The target was a DUF305 domain-containing protein from Pseudomonadota.

Target sequence: MKKLMTFITLSAVAVSNYAQANEQPHQAHMNMPMSTDSAMQQELMQGMNQMNQDMMAAAQYKDPDVAFAAGMLPHHIGAVKMAEVELKYGKDPEMRKLAEDIINAQQAEIEQMQKWLKAHNKKASRSLHPR

Starting nanobody (VHH), numbered sequentially along the chain: QVQLVESGGGLVQAGGSLRLSCAASGFTFSLRYMWWYRQAPGKEREWVAAIRYDGGATWYADSVKGRFTISRDNAKNTVYLQMNSLKPEDTAVYYCNVGGRNSGGKTEKYWGQGTQVTVSA

All structures and binding effects described here were computed with a model, not measured.

## Variant 1: position 52

Binder Arg52, in CDR2, lay at the edge of contact with target Glu84 and was mutated to Glu. With this mutation, the binder appeared in the prediction to bind far less tightly. No reliable pose emerged, so the new contacts were unknown. Placing one carboxylate beside another probably caused repulsion. The starting sequence remained the working design.

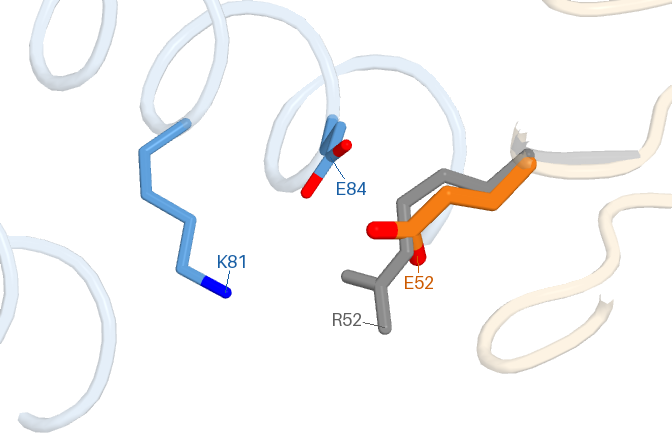
Arg52 to Glu, overlaid on the earlier pose near target Lys81 and Glu84, with the old side chain gray, the new one orange and target residues blue. The close-ups each come from a single predicted structure, whose polar contacts are dashed; only those that persist from model to model count as bonds in the text.

## Variant 2: positions 53 and 56

Two CDR2 mutations came together, Tyr53 to Asn and Gly56 to Ser. Tyr53 had rested against target Gln107, while Gly56 had no lasting contact. Carrying both, the binder formed a stronger predicted interaction, and this became the working design.

Asn53 only grazed Gln107 and Ser56 made no steady contact, but binder Arg52 gained a salt bridge to target Glu84. The benefit may have been indirect, and neither mutation could be credited alone.

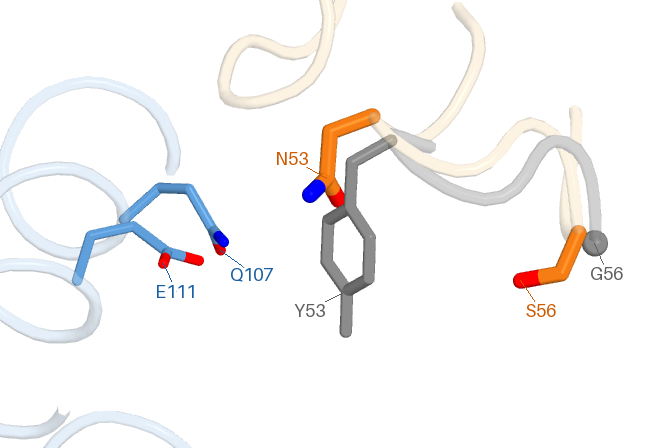
Tyr53 to Asn and Gly56 to Ser, with target Gln107 and Glu111.

## Variant 3: position 31

Binder Leu31, in CDR1, leaned on target Glu111 and was shortened to Val. In summary, the predicted change was about neutral. Val31 still touched Glu111 and added a backbone hydrogen bond to target Gln107, so the exact shape of the aliphatic side chain seemed to matter little. Leu31 was retained.

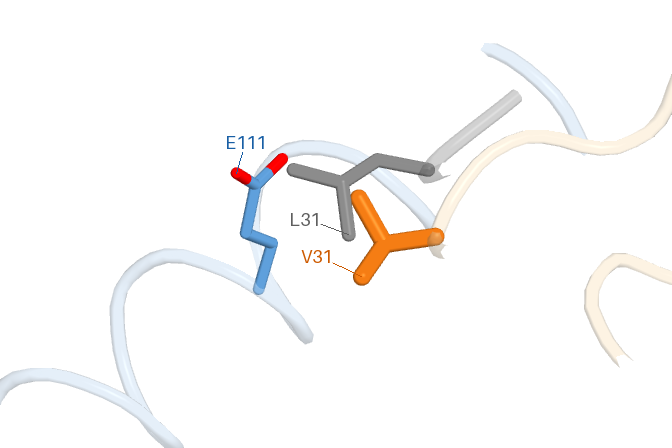
Leu31 to Val, beside target Glu111.

## Variant 4: positions 31 and 53

This variant combined Leu31 to Arg with Asn53 to Lys. The old residues had packed against target Glu111 and brushed target Gln107, respectively. Binding was expected to increase, and both mutations were carried forward.

Arg31 packed against Glu111 without a salt bridge, while the longer Lys53 lay against Gln107 and hydrogen-bonded to it. Binder Arg101 gained a hydrogen bond to the backbone of target Ala105, and binder Arg32 lost contact with target Ala108. The new bonds, or extra positive charge near an acidic surface, may have helped, but the two mutations were not separated.

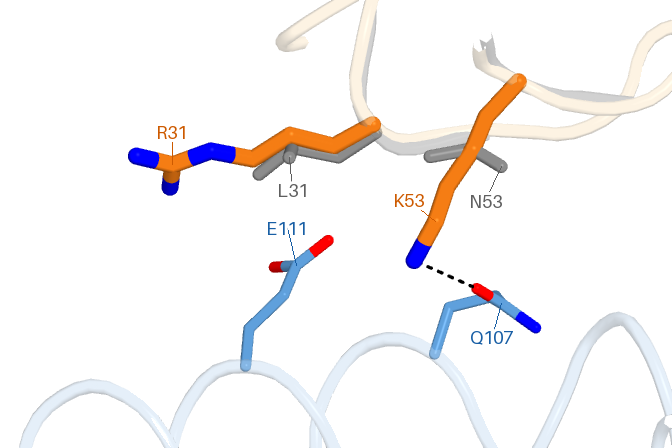
Leu31 to Arg and Asn53 to Lys, with target Gln107 and Glu111.

## Variant 5: positions 31 and 101

Binder Arg31 was returned to Leu, and Arg101 in CDR3 also became Leu. The first had touched target Glu111; the second had packed against target Ala105 and bonded to its backbone. The modelled affinity was far lower, and the variant was dropped.

No dependable pose was found. Leu31 had been tolerated earlier, which cast suspicion on Leu101, a side chain unable to hydrogen-bond, though losing two positive charges together could also have mattered.

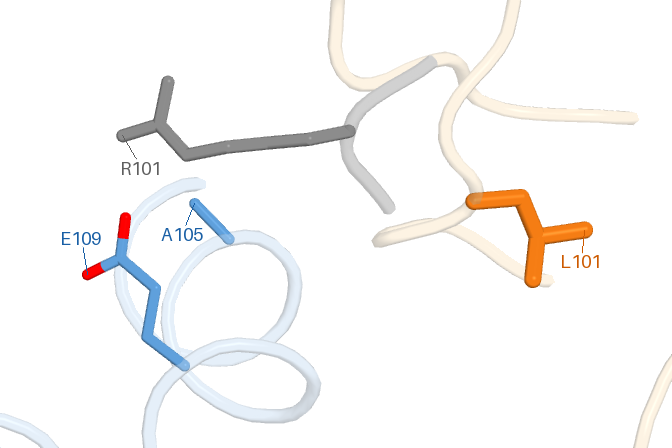
Arg101 to Leu, overlaid on the earlier pose near target Ala105 and Glu109.

## Variant 6: position 107

Binder Thr107, in CDR3, lightly touched target Asp101 and Ala105 and was mutated to Ser. Per the model, this probably lowered affinity, so Thr stayed.

Ser107 had no steady contact. Binder Lys53 also stopped packing against target Gln107, and binder Lys109 lost a salt bridge to target Asp101. The threonine methyl group may have helped hold the loop in position.

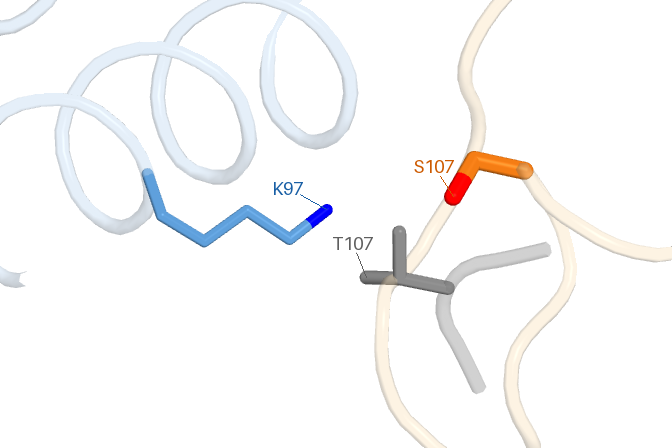
Thr107 to Ser, with the old binder overlaid on the new pose and target Lys97 drawn.

## Variant 7: position 97

Binder Asn97, at the base of CDR3, made marginal contact with target Glu100 and was changed to Thr. With Thr97, the binder was predicted to bind more tightly, and it became the working design.

The contacts did not explain this: Thr97 was equally marginal, and the bridge from binder Lys109 to target Asp101 disappeared. That bridge was evidently dispensable. Threonine favors β-strands and may have steadied the base of the loop.

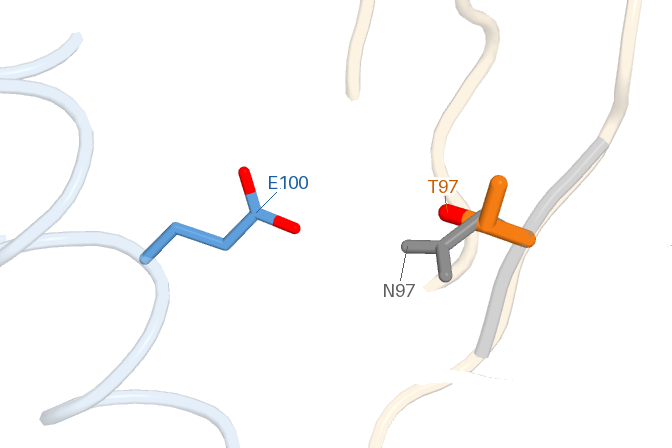
Asn97 to Thr, near target Glu100.

## Variant 8: position 101

Binder Arg101, which now simply rested on target Ala105, was replaced by Trp. Carrying Trp101, the binder formed a weaker predicted interaction than the working design, and Arg was kept. The indole found no lasting contact. A flexible, positive side chain probably suited this spot near target Glu109 better than a rigid, neutral ring.

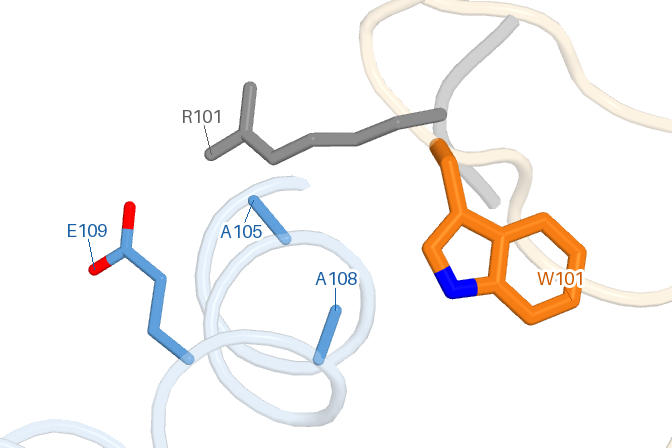
Arg101 to Trp, with target Ala105, Ala108 and Glu109.

## Variant 9: position 33

Binder Tyr33, in CDR1, hydrogen-bonded to target Glu84 and packed against Glu84, Ile103 and Gln107. It was mutated to Thr. The prediction amounted to a large setback, and Tyr stayed.

Thr33 still touched Ile103 and made hydrogen bonds to Gln107, but no longer reached Glu84. Binder Lys53 lost its bond to Gln107. New contacts elsewhere, including one from binder Arg31 to target Gln114, did not compensate. Threonine was probably too short to span the site as tyrosine had.

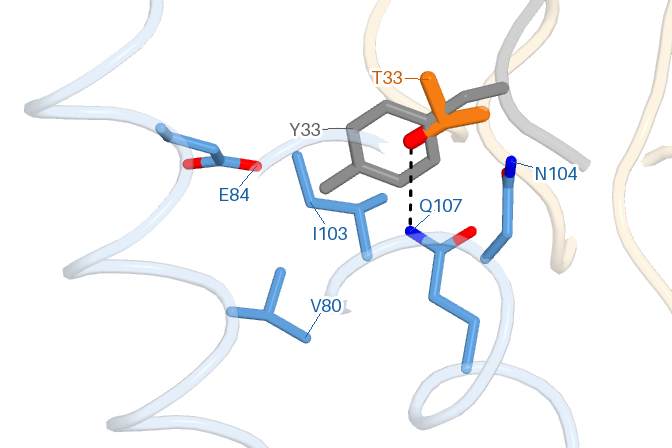
Tyr33 to Thr, among target Val80, Glu84, Ile103, Asn104 and Gln107.

## Variant 10: positions 53 and 56

Lys53 to Tyr and Ser56 to Gly restored the binder's original CDR2. Lys53 had both packed against and bonded to target Gln107, whereas Ser56 had no regular partner. Binding was expected to decrease, and the working design stood.

Tyr53 kept the packing without the hydrogen bond. Binder Arg101 gained contact with target Ala108, but binder Arg52 lost its salt bridge to target Glu84. This mirrored variant 2, suggesting that one or both positions influenced how Arg52 sat.

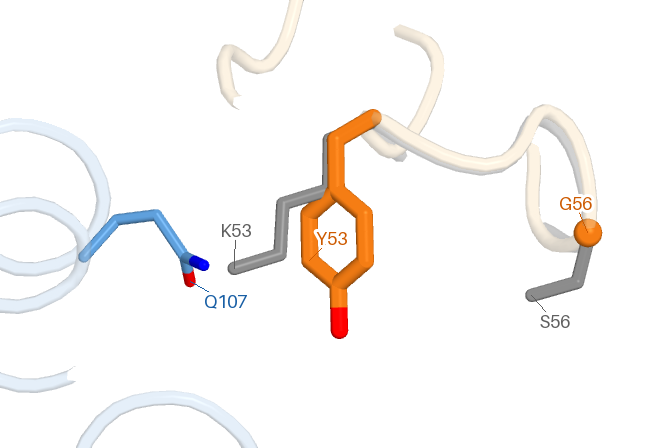
Lys53 to Tyr and Ser56 to Gly, with target Gln107.

## Variant 11: position 99

Binder Gly99, in CDR3, just reached target Asn104 and was mutated to Thr. The predicted affinity was about the same, so Gly remained. Thr99 packed against Asn104 and hydrogen-bonded to it, and binder Arg101 touched target Ala108. These gains may have been offset by the cost of stripping water from polar groups or of losing glycine's backbone freedom.

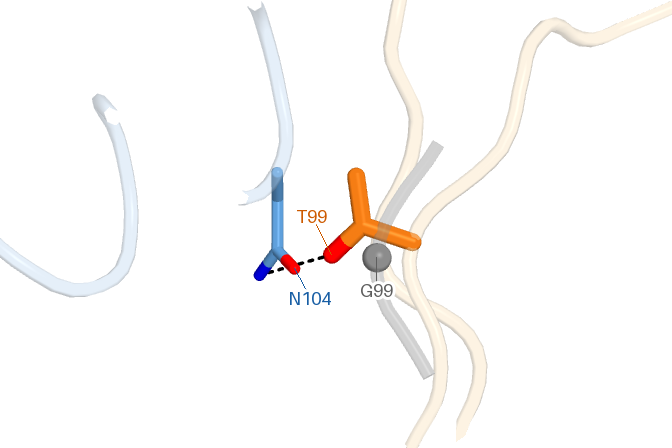
Gly99 to Thr, beside target Asn104.

## Variant 12: positions 33 and 101

Tyr33 to Arg was paired with Arg101 to Glu. Binder Tyr33 had engaged target Glu84, Ile103 and Gln107, and binder Arg101 had lain on target Ala105. Per the model, the pair probably lowered affinity sharply, and neither was adopted.

The model could not place the binder with confidence. Either mutation might have been responsible, since one removed a well-fitted ring and the other put negative charge near an acidic helix.

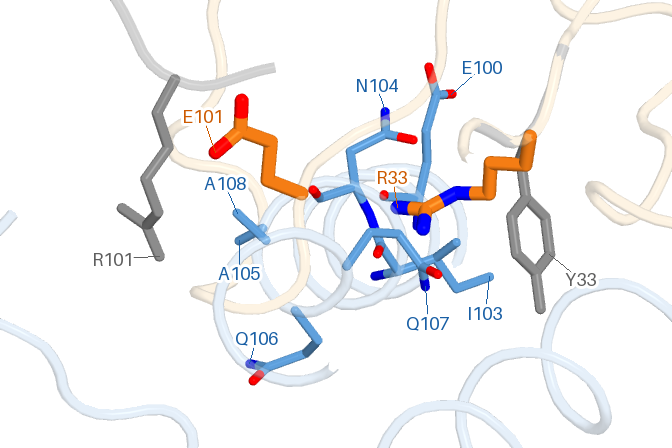
Tyr33 to Arg and Arg101 to Glu, overlaid on the earlier pose with target Glu100 and Ile103 through Ala108.

## Variant 13: position 100

Binder Gly100, in CDR3, had no steady target contact and was changed to Val. With this mutation, the modelled binder appeared to bind more tightly, and it became the working design.

Val100 made no steady contact either. However, binder Arg101 now packed against target Ala108, and binder Thr107 against target Asn104 and Ala105. Valine restricts the backbone far more than glycine, so it may have favored a loop shape that fitted the helix.

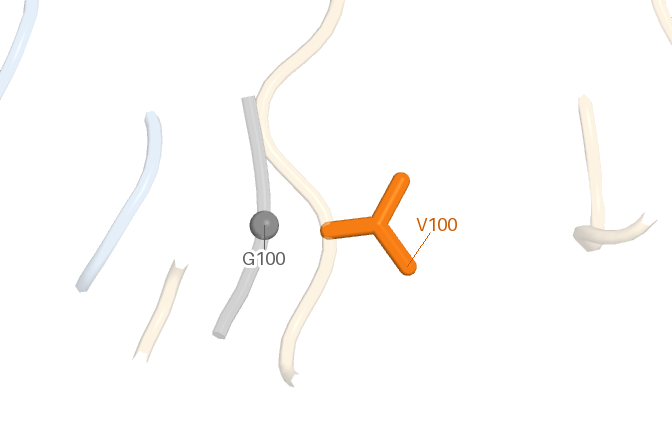
Gly100 to Val, with no target residue near enough to be drawn.

## Variant 14: position 33

Binder Tyr33, still bonded to target Glu84 and lying against Ile103 and Gln107, was mutated to Leu. Carrying Leu33, the binder formed a far weaker predicted interaction and was set aside. No trustworthy pose resulted. Hydrophobic bulk alone seemed insufficient: like threonine, leucine lacked the flat ring and the distant hydroxyl that had reached Glu84.

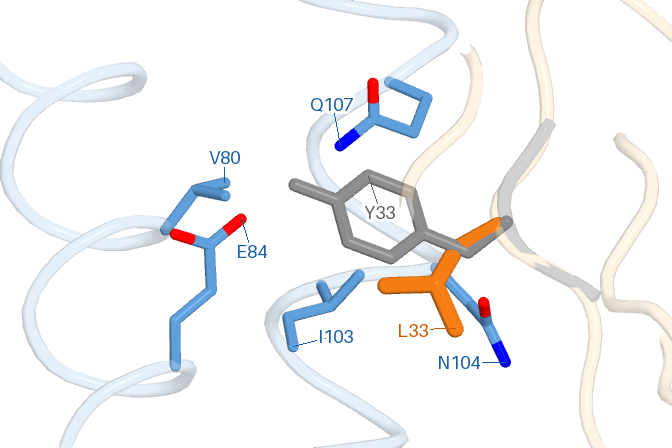
Tyr33 to Leu, overlaid on the earlier pose among target Val80, Glu84, Ile103, Asn104 and Gln107.

## Variant 15: position 99

Binder Gly99, in slight contact with target Asn104, was mutated to Asn. In summary, this was a predicted setback, and Gly was kept.

Asn99 packed against Asn104 and hydrogen-bonded to it, but binder Thr107 lost its contacts with target Asn104 and Ala105. The new side chain may have displaced the loop. As with Thr99, an added hydrogen bond brought no net predicted gain.

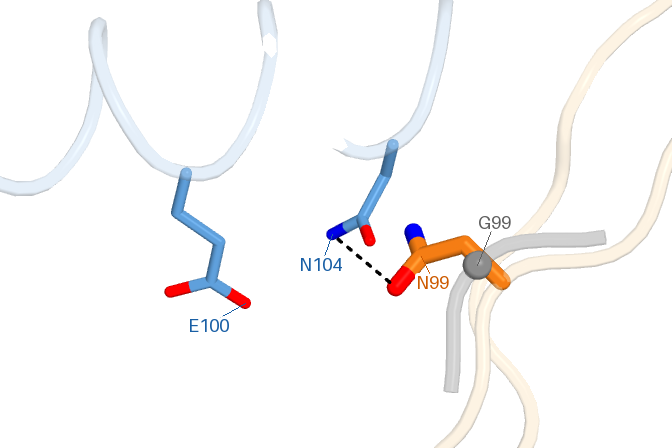
Gly99 to Asn, with target Glu100 and Asn104.

## What the predictions favored

The best design was variant 13, which had a confidently modelled interface and far better predicted binding than the start. It carried Leu31 to Arg, Tyr53 to Lys, Gly56 to Ser, Asn97 to Thr and Gly100 to Val.

Final sequence: QVQLVESGGGLVQAGGSLRLSCAASGFTFSRRYMWWYRQAPGKEREWVAAIRKDGSATWYADSVKGRFTISRDNAKNTVYLQMNSLKPEDTAVYYCTVGVRNSGGKTEKYWGQGTQVTVSA

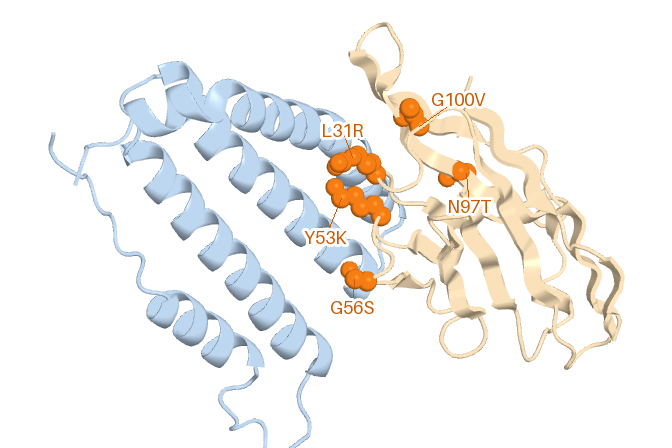
The final complex, with the target pale blue, the binder pale orange and side chains that differ from the start as orange spheres.

The predictions favored aromatic side chains against this largely helical site, especially ones that could also donate hydrogen bonds. Binder Tyr33 linked target Glu84, Ile103 and Gln107. Binder Trp35 covered target Leu87, Ile103 and Asn104, binder Tyr37 bonded to target Glu100, and binder Trp47 and Trp59 lay against target Arg96 and Lys88, respectively. Of these, only Tyr33 was tested by mutation.

Around them, the models favored complementary charge. Binder Arg32, Arg52 and Lys109 paired with target Glu111, Glu84 and Glu100, respectively, and binder Asp62 with target Lys91. Long, positive side chains also suited binder position 53, which bonded to target Gln107, and position 101, which reached target Ala108 and Gln112. Binder position 31 was more permissive. In CDR3, β-branched Thr97, Val100 and Thr107 were preferred, possibly for shaping the loop.

The predictions argued against replacing binder Tyr33, putting an acid at position 52, giving up Arg101 or trimming Thr107. They also gave no reason to enlarge Gly99 for the sake of another hydrogen bond.